Client: The target is the bacterial small ribosomal subunit protein uS8: MSLQDPIADMLTRIRNGGRAEMSQVMIRSSKSCQGVAEVLKDEGYIEDYDVIDDGKQGLIRIKLRYTLAGDPVITELQRVSKPGCRIYRGADELPEVLGGLGVSIISTSKGIMSDKNCRKDNVGGEVICTVS

The starting design is a nanobody: EVQLAESGGGLVEPGGSLRLSCAASGRIRIIGLMGWGRQAPGKQRELVATISPDGSPLYVDSVKGRFTISRDNAKNTVYLQMNSLKPEDTAVYYCNADYKDLLGKNRYSWGQGTQVTVSS

Structure prediction before any mutation:
Amino acid sequence: MSLQDPIADMLTRIRNGGRAEMSQVMIRSSKSCQGVAEVLKDEGYIEDYDVIDDGKQGLIRIKLRYTLAGDPVITELQRVSKPGCRIYRGADELPEVLGGLGVSIISTSKGIMSDKNCRKDNVGGEVICTVS
Amino acid sequence: EVQLAESGGGLVEPGGSLRLSCAASGRIRIIGLMGWGRQAPGKQRELVATISPDGSPLYVDSVKGRFTISRDNAKNTVYLQMNSLKPEDTAVYYCNADYKDLLGKNRYSWGQGTQVTVSS
């Protein structure tokens, strides 16, 4: 197995892409990575994403978002749960990022969700990453 | 006004190797992703591989382990080393680049293509 943490790889490629002022980055697709991309899009951290089917896992193309001044909209992107150290939280214990100005992205029984939607639905799960 | 110039295609036997190269030239402020796509007869163009400015590659599953993408940022050039070629790799191979022009606008360009034919 050549890639032990696909989500960490995804976050690194997004972070590095923003620092390099790239218009888009390519990510190895997985259901988890697609779920993270959907939350990032819904919360306004990326412009858009699409999935490129290659007959197997596929790829995700992410269009990065920048402010009018040209700075990346994503200022911090931090992996929380890791393959060797999983972090689970109940709905009442989900991390609040920057007093609610950022988001936590959670893997739940209902899918990959933001902390806001988790609290609304009263579900917890594995804390994947934080974004601000 | 950006031009992508591919080279290195040709006819090769199954199991053989070819190295493609593609140089980007023109009015470019920043080059982001560079990569390769291919189009077999009667099929749609498909992505083959991409590479970020920091050298991080990504491959579609059908070529993983057989193809290696690399780039030379000083020359704005991307390469595709193709090993263990199979008849199903036969296609026109196109270079692509994602870049910002001098006005800062995001652009995405394809080259003219180079034919790769793998046959006995």

How does it sit, numbering each chain sequentially?

Consultant: Every structure here, and every gain, loss or tie, is computed rather than measured. The binder's CDR1 lies along target residues 21 to 26, where its R29 forms a salt bridge with E21 and its L33 rests on M22, Q24, V25 and M26. CDR2 reaches the target's helical R13 and N16 and the strand from M26 to R28. CDR3 meets target E21, S23 and Q24, while the framework touches the target's D54 and K56.

Client: What does N106S, in CDR3, do in the opening round?

Consultant: Predicted affinity is essentially unchanged. The asparagine rests against target S23, and the shorter serine hydrogen-bonds to it. Meanwhile, binder D54 loses its hydrogen bond to target N16, perhaps offsetting any gain. The starting design remains the current lead.

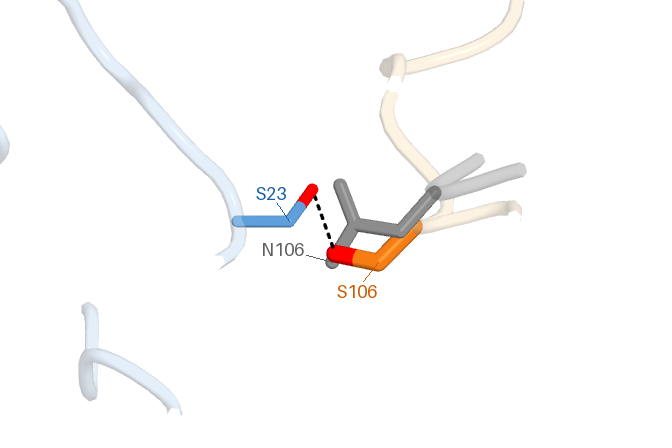
N106S beside target S23, with the old side chain gray, the new one orange and the target blue. Throughout, dashed lines are the polar contacts of just the one model drawn; the text goes by what most predictions agree on, which may be fewer bonds.

Client: And K105R, next door?

Consultant: It is expected to bind about as well as the current lead, and is not kept. Both side chains are positive, and neither makes lasting contact with the target. The bond from binder D54 to target N16 disappears here too, at no evident cost.

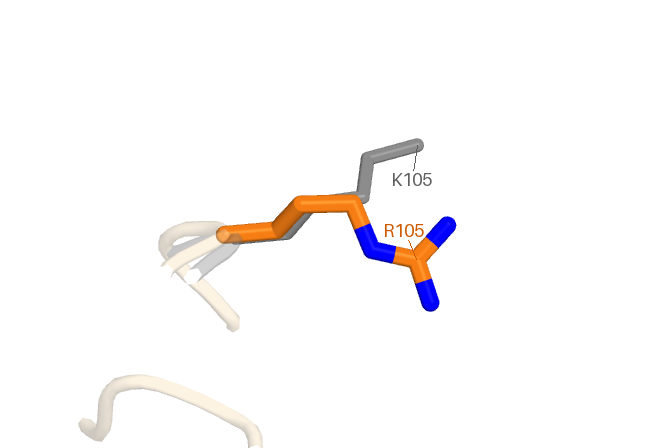
K105R, with no target residue near enough to draw.

Client: What about L33H, in CDR1?

Consultant: Predicted affinity decreases sharply. Leucine covers target M22, Q24, V25 and M26, a largely greasy stretch, whereas histidine yields no reliable pose. A flat, polar ring is probably a poor substitute for a branched hydrocarbon there.

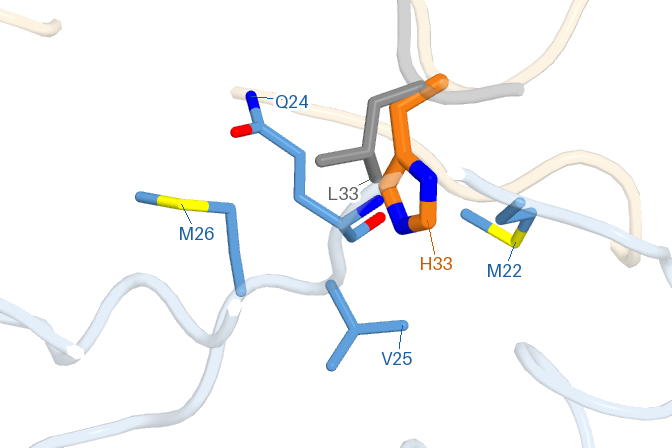
L33H laid onto the earlier design's pose, with target M22, Q24, V25 and M26.

Client: How does L33Y compare?

Consultant: This variant is expected to be a much weaker binder than the current lead. Tyrosine offers more hydrophobic surface than histidine, yet its placement on the target is also uncertain. The site that holds leucine may not accommodate a rigid ring, so L33 stays.

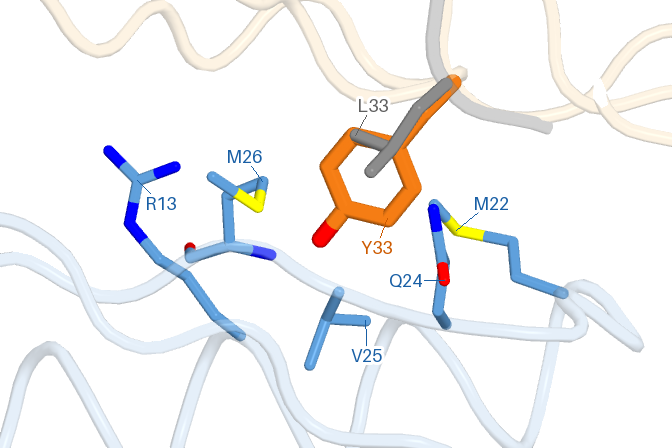
L33Y overlaid on the earlier pose, alongside target R13, M22, Q24, V25 and M26.

Client: What happens with Y59F, in CDR2?

Consultant: Predicted affinity increases, and this becomes the current lead. The tyrosine only grazes target L59. With phenylalanine, the position makes a backbone hydrogen bond to target R28. The swap removes just a hydroxyl, and the ring cannot supply that bond, so the benefit plausibly comes from the main chain settling closer to the target's strand.

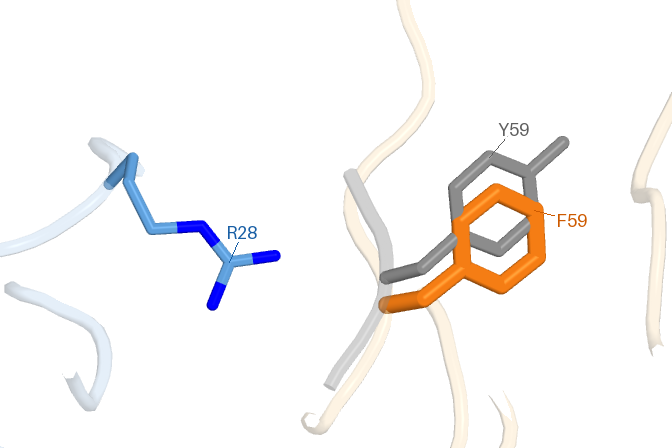
Y59F next to target R28.

Client: With F59 in place, how does P57Y fare?

Consultant: There is no real change in predicted affinity. Proline and tyrosine both make a backbone hydrogen bond to target R13. A main-chain contact can survive a very different side chain, and the added ring finds no new partner. The current lead keeps P57.

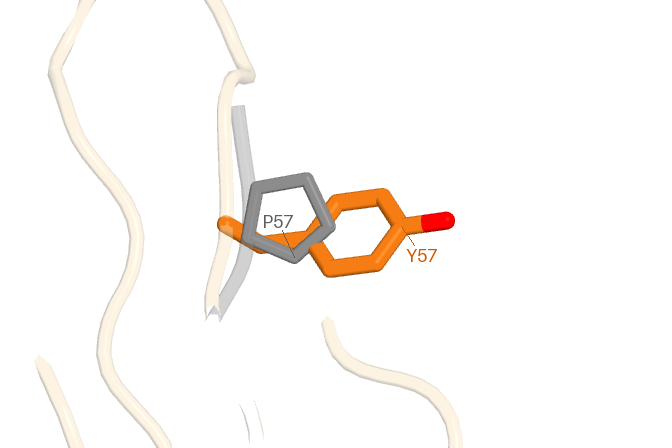
P57Y, with no target residue close enough to be shown.

Client: And S52L, in the same loop?

Consultant: It is expected to be a far weaker binder. The small serine only brushes target R13 and M22, and with leucine no dependable pose emerges. Light contact need not mean spare room, and leucine may crowd the target's helix. The swap is dropped.

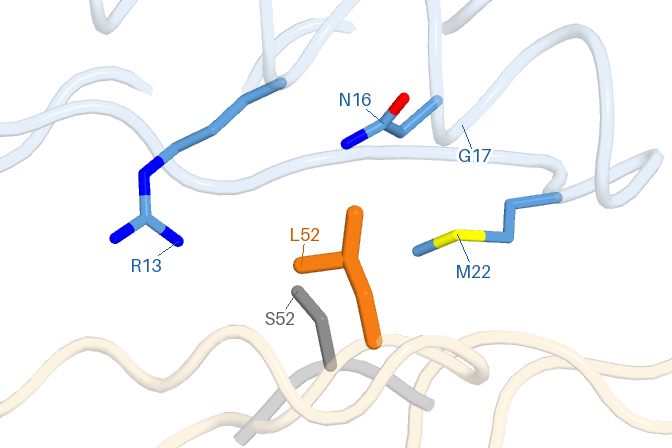
S52L among target R13, N16, G17 and M22.

Client: What does L33W give?

Consultant: A large decrease in predicted affinity. Leucine's fit against target residues 22 to 26 again gives way to an uncertain pose. Histidine, tyrosine and tryptophan differ in polarity but are all flat rings, which suggests that shape matters at this position. L33 is retained.

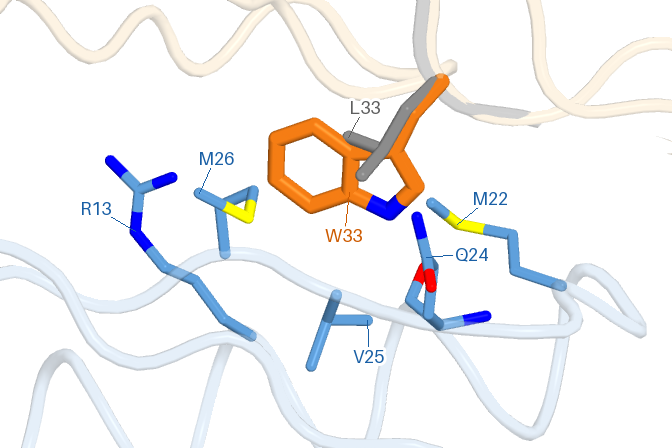
L33W placed on the earlier design's pose, with target R13, M22, Q24, V25 and M26.

Client: How about G32N, in CDR1?

Consultant: Predicted affinity decreases steeply, so glycine stays. It makes only glancing contact with target M22, and the asparagine variant cannot be placed with confidence. Glycine takes up minimal space and allows unusual backbone angles, and this loop may depend on either property.

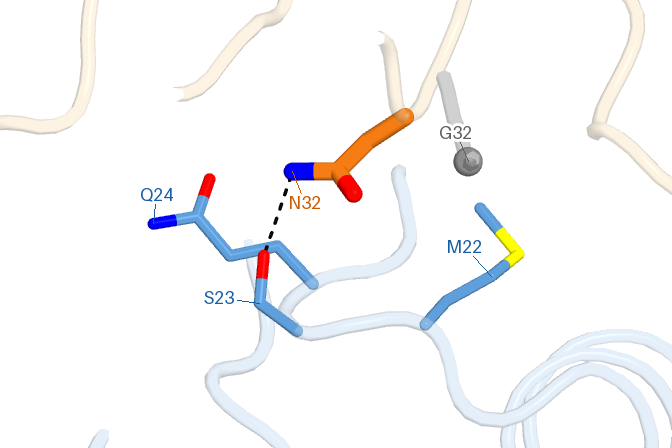
G32N near target M22, S23 and Q24.

Client: What comes of L58M, in CDR2?

Consultant: It is expected to be a comparable binder. In the current lead, leucine lies against target R13, M26, I27 and L59. Methionine keeps the last three and trades R13 for R28. Either nonpolar side chain seems to suit this mostly hydrophobic patch, and L58 stays.

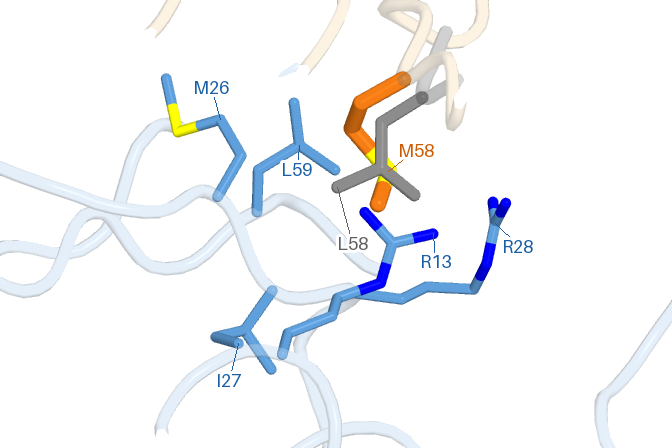
L58M with target R13, M26, I27, R28 and L59.

Client: And S52P?

Consultant: This one is expected to be a stronger binder, and it takes over as the current lead. Like serine, proline only skims target R13 and M22. Nearby, the backbone hydrogen bond to target R13 passes from binder P57 to S56. The binder also loses L33's contact with target M26 and D98's hydrogen bond to target S23.

The contacts alone do not explain the gain. Proline is more compact than leucine and restricts the backbone, so it may hold CDR2 in a favorable shape without crowding the target.

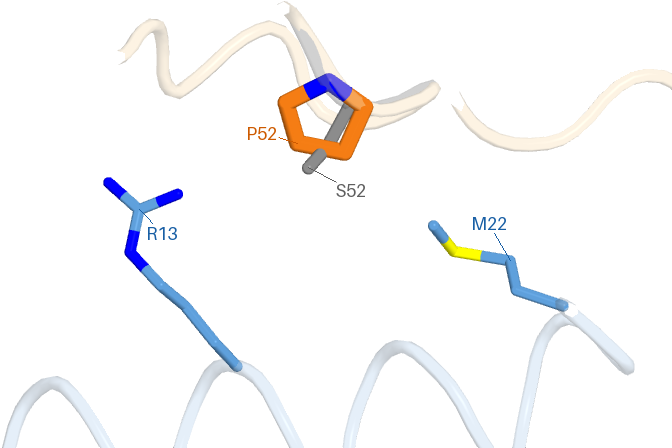
S52P beside target R13 and M22.

Client: With P52 and F59 carried forward, what does K100H do in CDR3?

Consultant: Predicted affinity decreases, and the swap is set aside. Lysine lies against target E21, whereas histidine only just reaches E21 and S23. The binder regains L33's contact with target M26 and D98's bond to target S23, but loses F59's backbone bond to target R28. A long, positive side chain probably suits the acidic E21 better than a shorter, mostly neutral one.

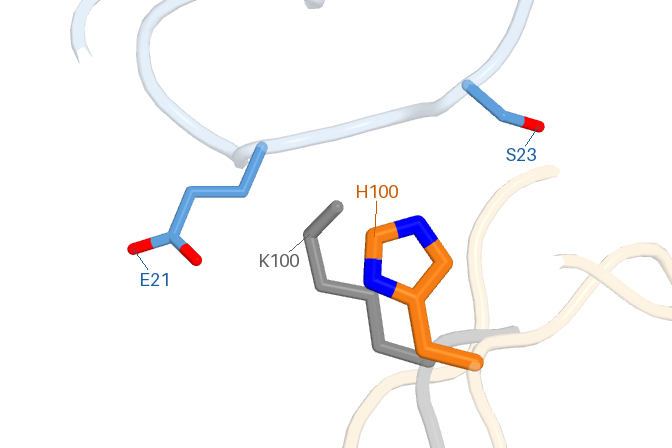
K100H with target E21 and S23.

Client: What about G32A?

Consultant: The variant is expected to be a much weaker binder. Alanine presses on target M22 more fully than glycine does, but its neighbors suffer: binder I30 loses target E21, and L33 loses target V25. Binder D98 also switches its hydrogen bond from target Q24 to S23. Taken with the asparagine result, this suggests that even a methyl group disturbs the seating of CDR1. G32 remains.

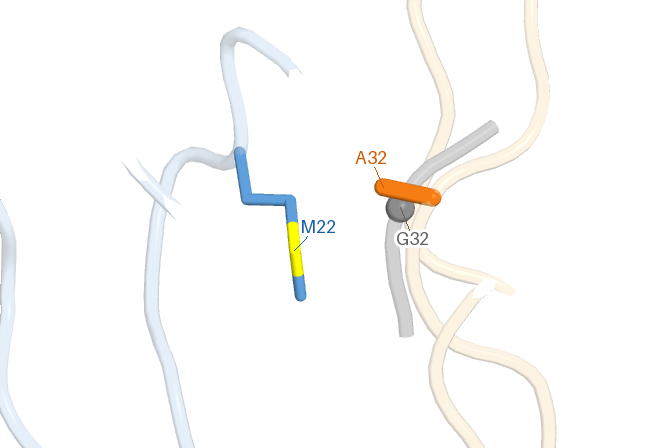
G32A against target M22.

Client: How does N106D turn out?

Consultant: Predicted affinity decreases by a wide margin. Asparagine rests on target S23, while aspartate has no stable contact and the whole binder shifts. Binder D61 comes away from target K56, and binder D98 loses its bond to target Q24. Since neutral serine is tolerated here, the negative charge is the likely cause, possibly through repulsion from target E21 or the binder's own D98. The current lead stands.

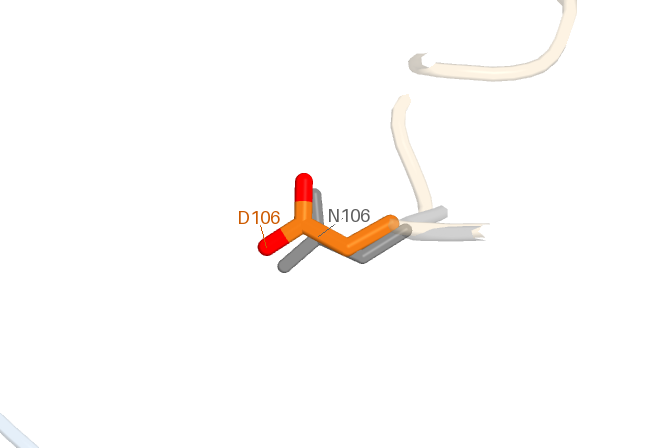
N106D, with the old binder laid onto the new pose and no target residue near enough to draw.

Client: And I30L, in CDR1?

Consultant: Predicted affinity holds about level. Isoleucine and leucine both lie against target E21, so moving the branch point appears to matter little. I30 is kept.

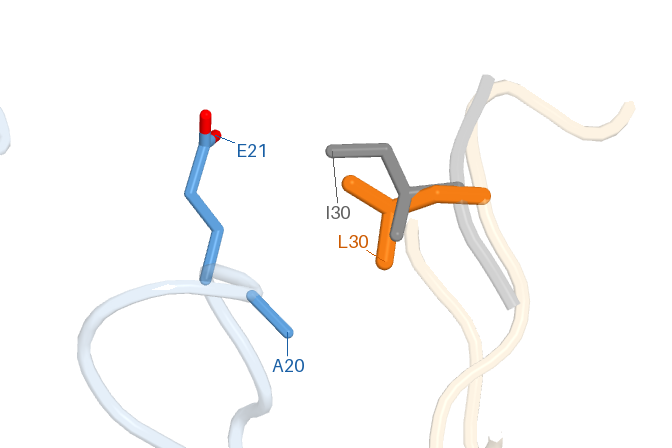
I30L near target A20 and E21.

Client: Which design is best overall?

Consultant: The one carrying Y59F and S52P, which is expected to be a far stronger binder than the start and has a confidently modelled interface: EVQLAESGGGLVEPGGSLRLSCAASGRIRIIGLMGWGRQAPGKQRELVATIPPDGSPLFVDSVKGRFTISRDNAKNTVYLQMNSLKPEDTAVYYCNADYKDLLGKNRYSWGQGTQVTVSS

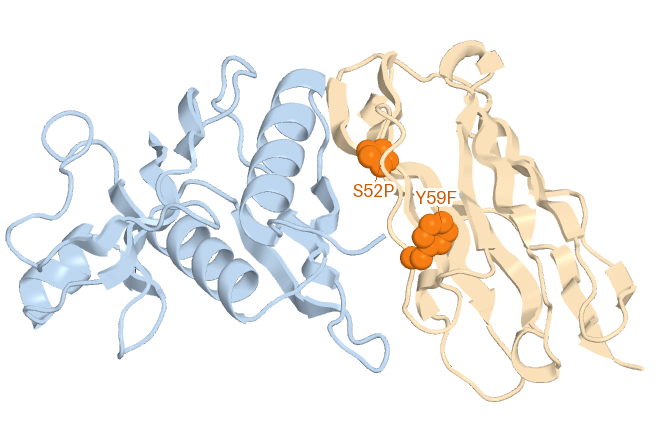
The final complex, with the target pale blue, the binder pale orange and the side chains that differ from the start as orange spheres.

Client: So what does this target want from a binder?

Consultant: In CDR1, the predictions favor glycine at 32 and leucine at 33, fitted against target M22, Q24 and V25. Around target E21, they favor the binder's long, positive K100, accompanied by R29's salt bridge and either isoleucine or leucine at 30.

In CDR2, they favor proline at 52 and phenylalanine at 59, apparently for how the backbone meets target R13 and R28. Leucine or methionine at 58 covers target M26, I27 and L59. In CDR3, a small, neutral, polar residue at 106 suits target S23. Binder positions 57 and 105 tolerate the swaps tried, without benefit.

The predictions argue against adding a side chain at binder position 32, an aromatic ring at 33, leucine's bulk at 52, histidine at 100 or a negative charge at 106.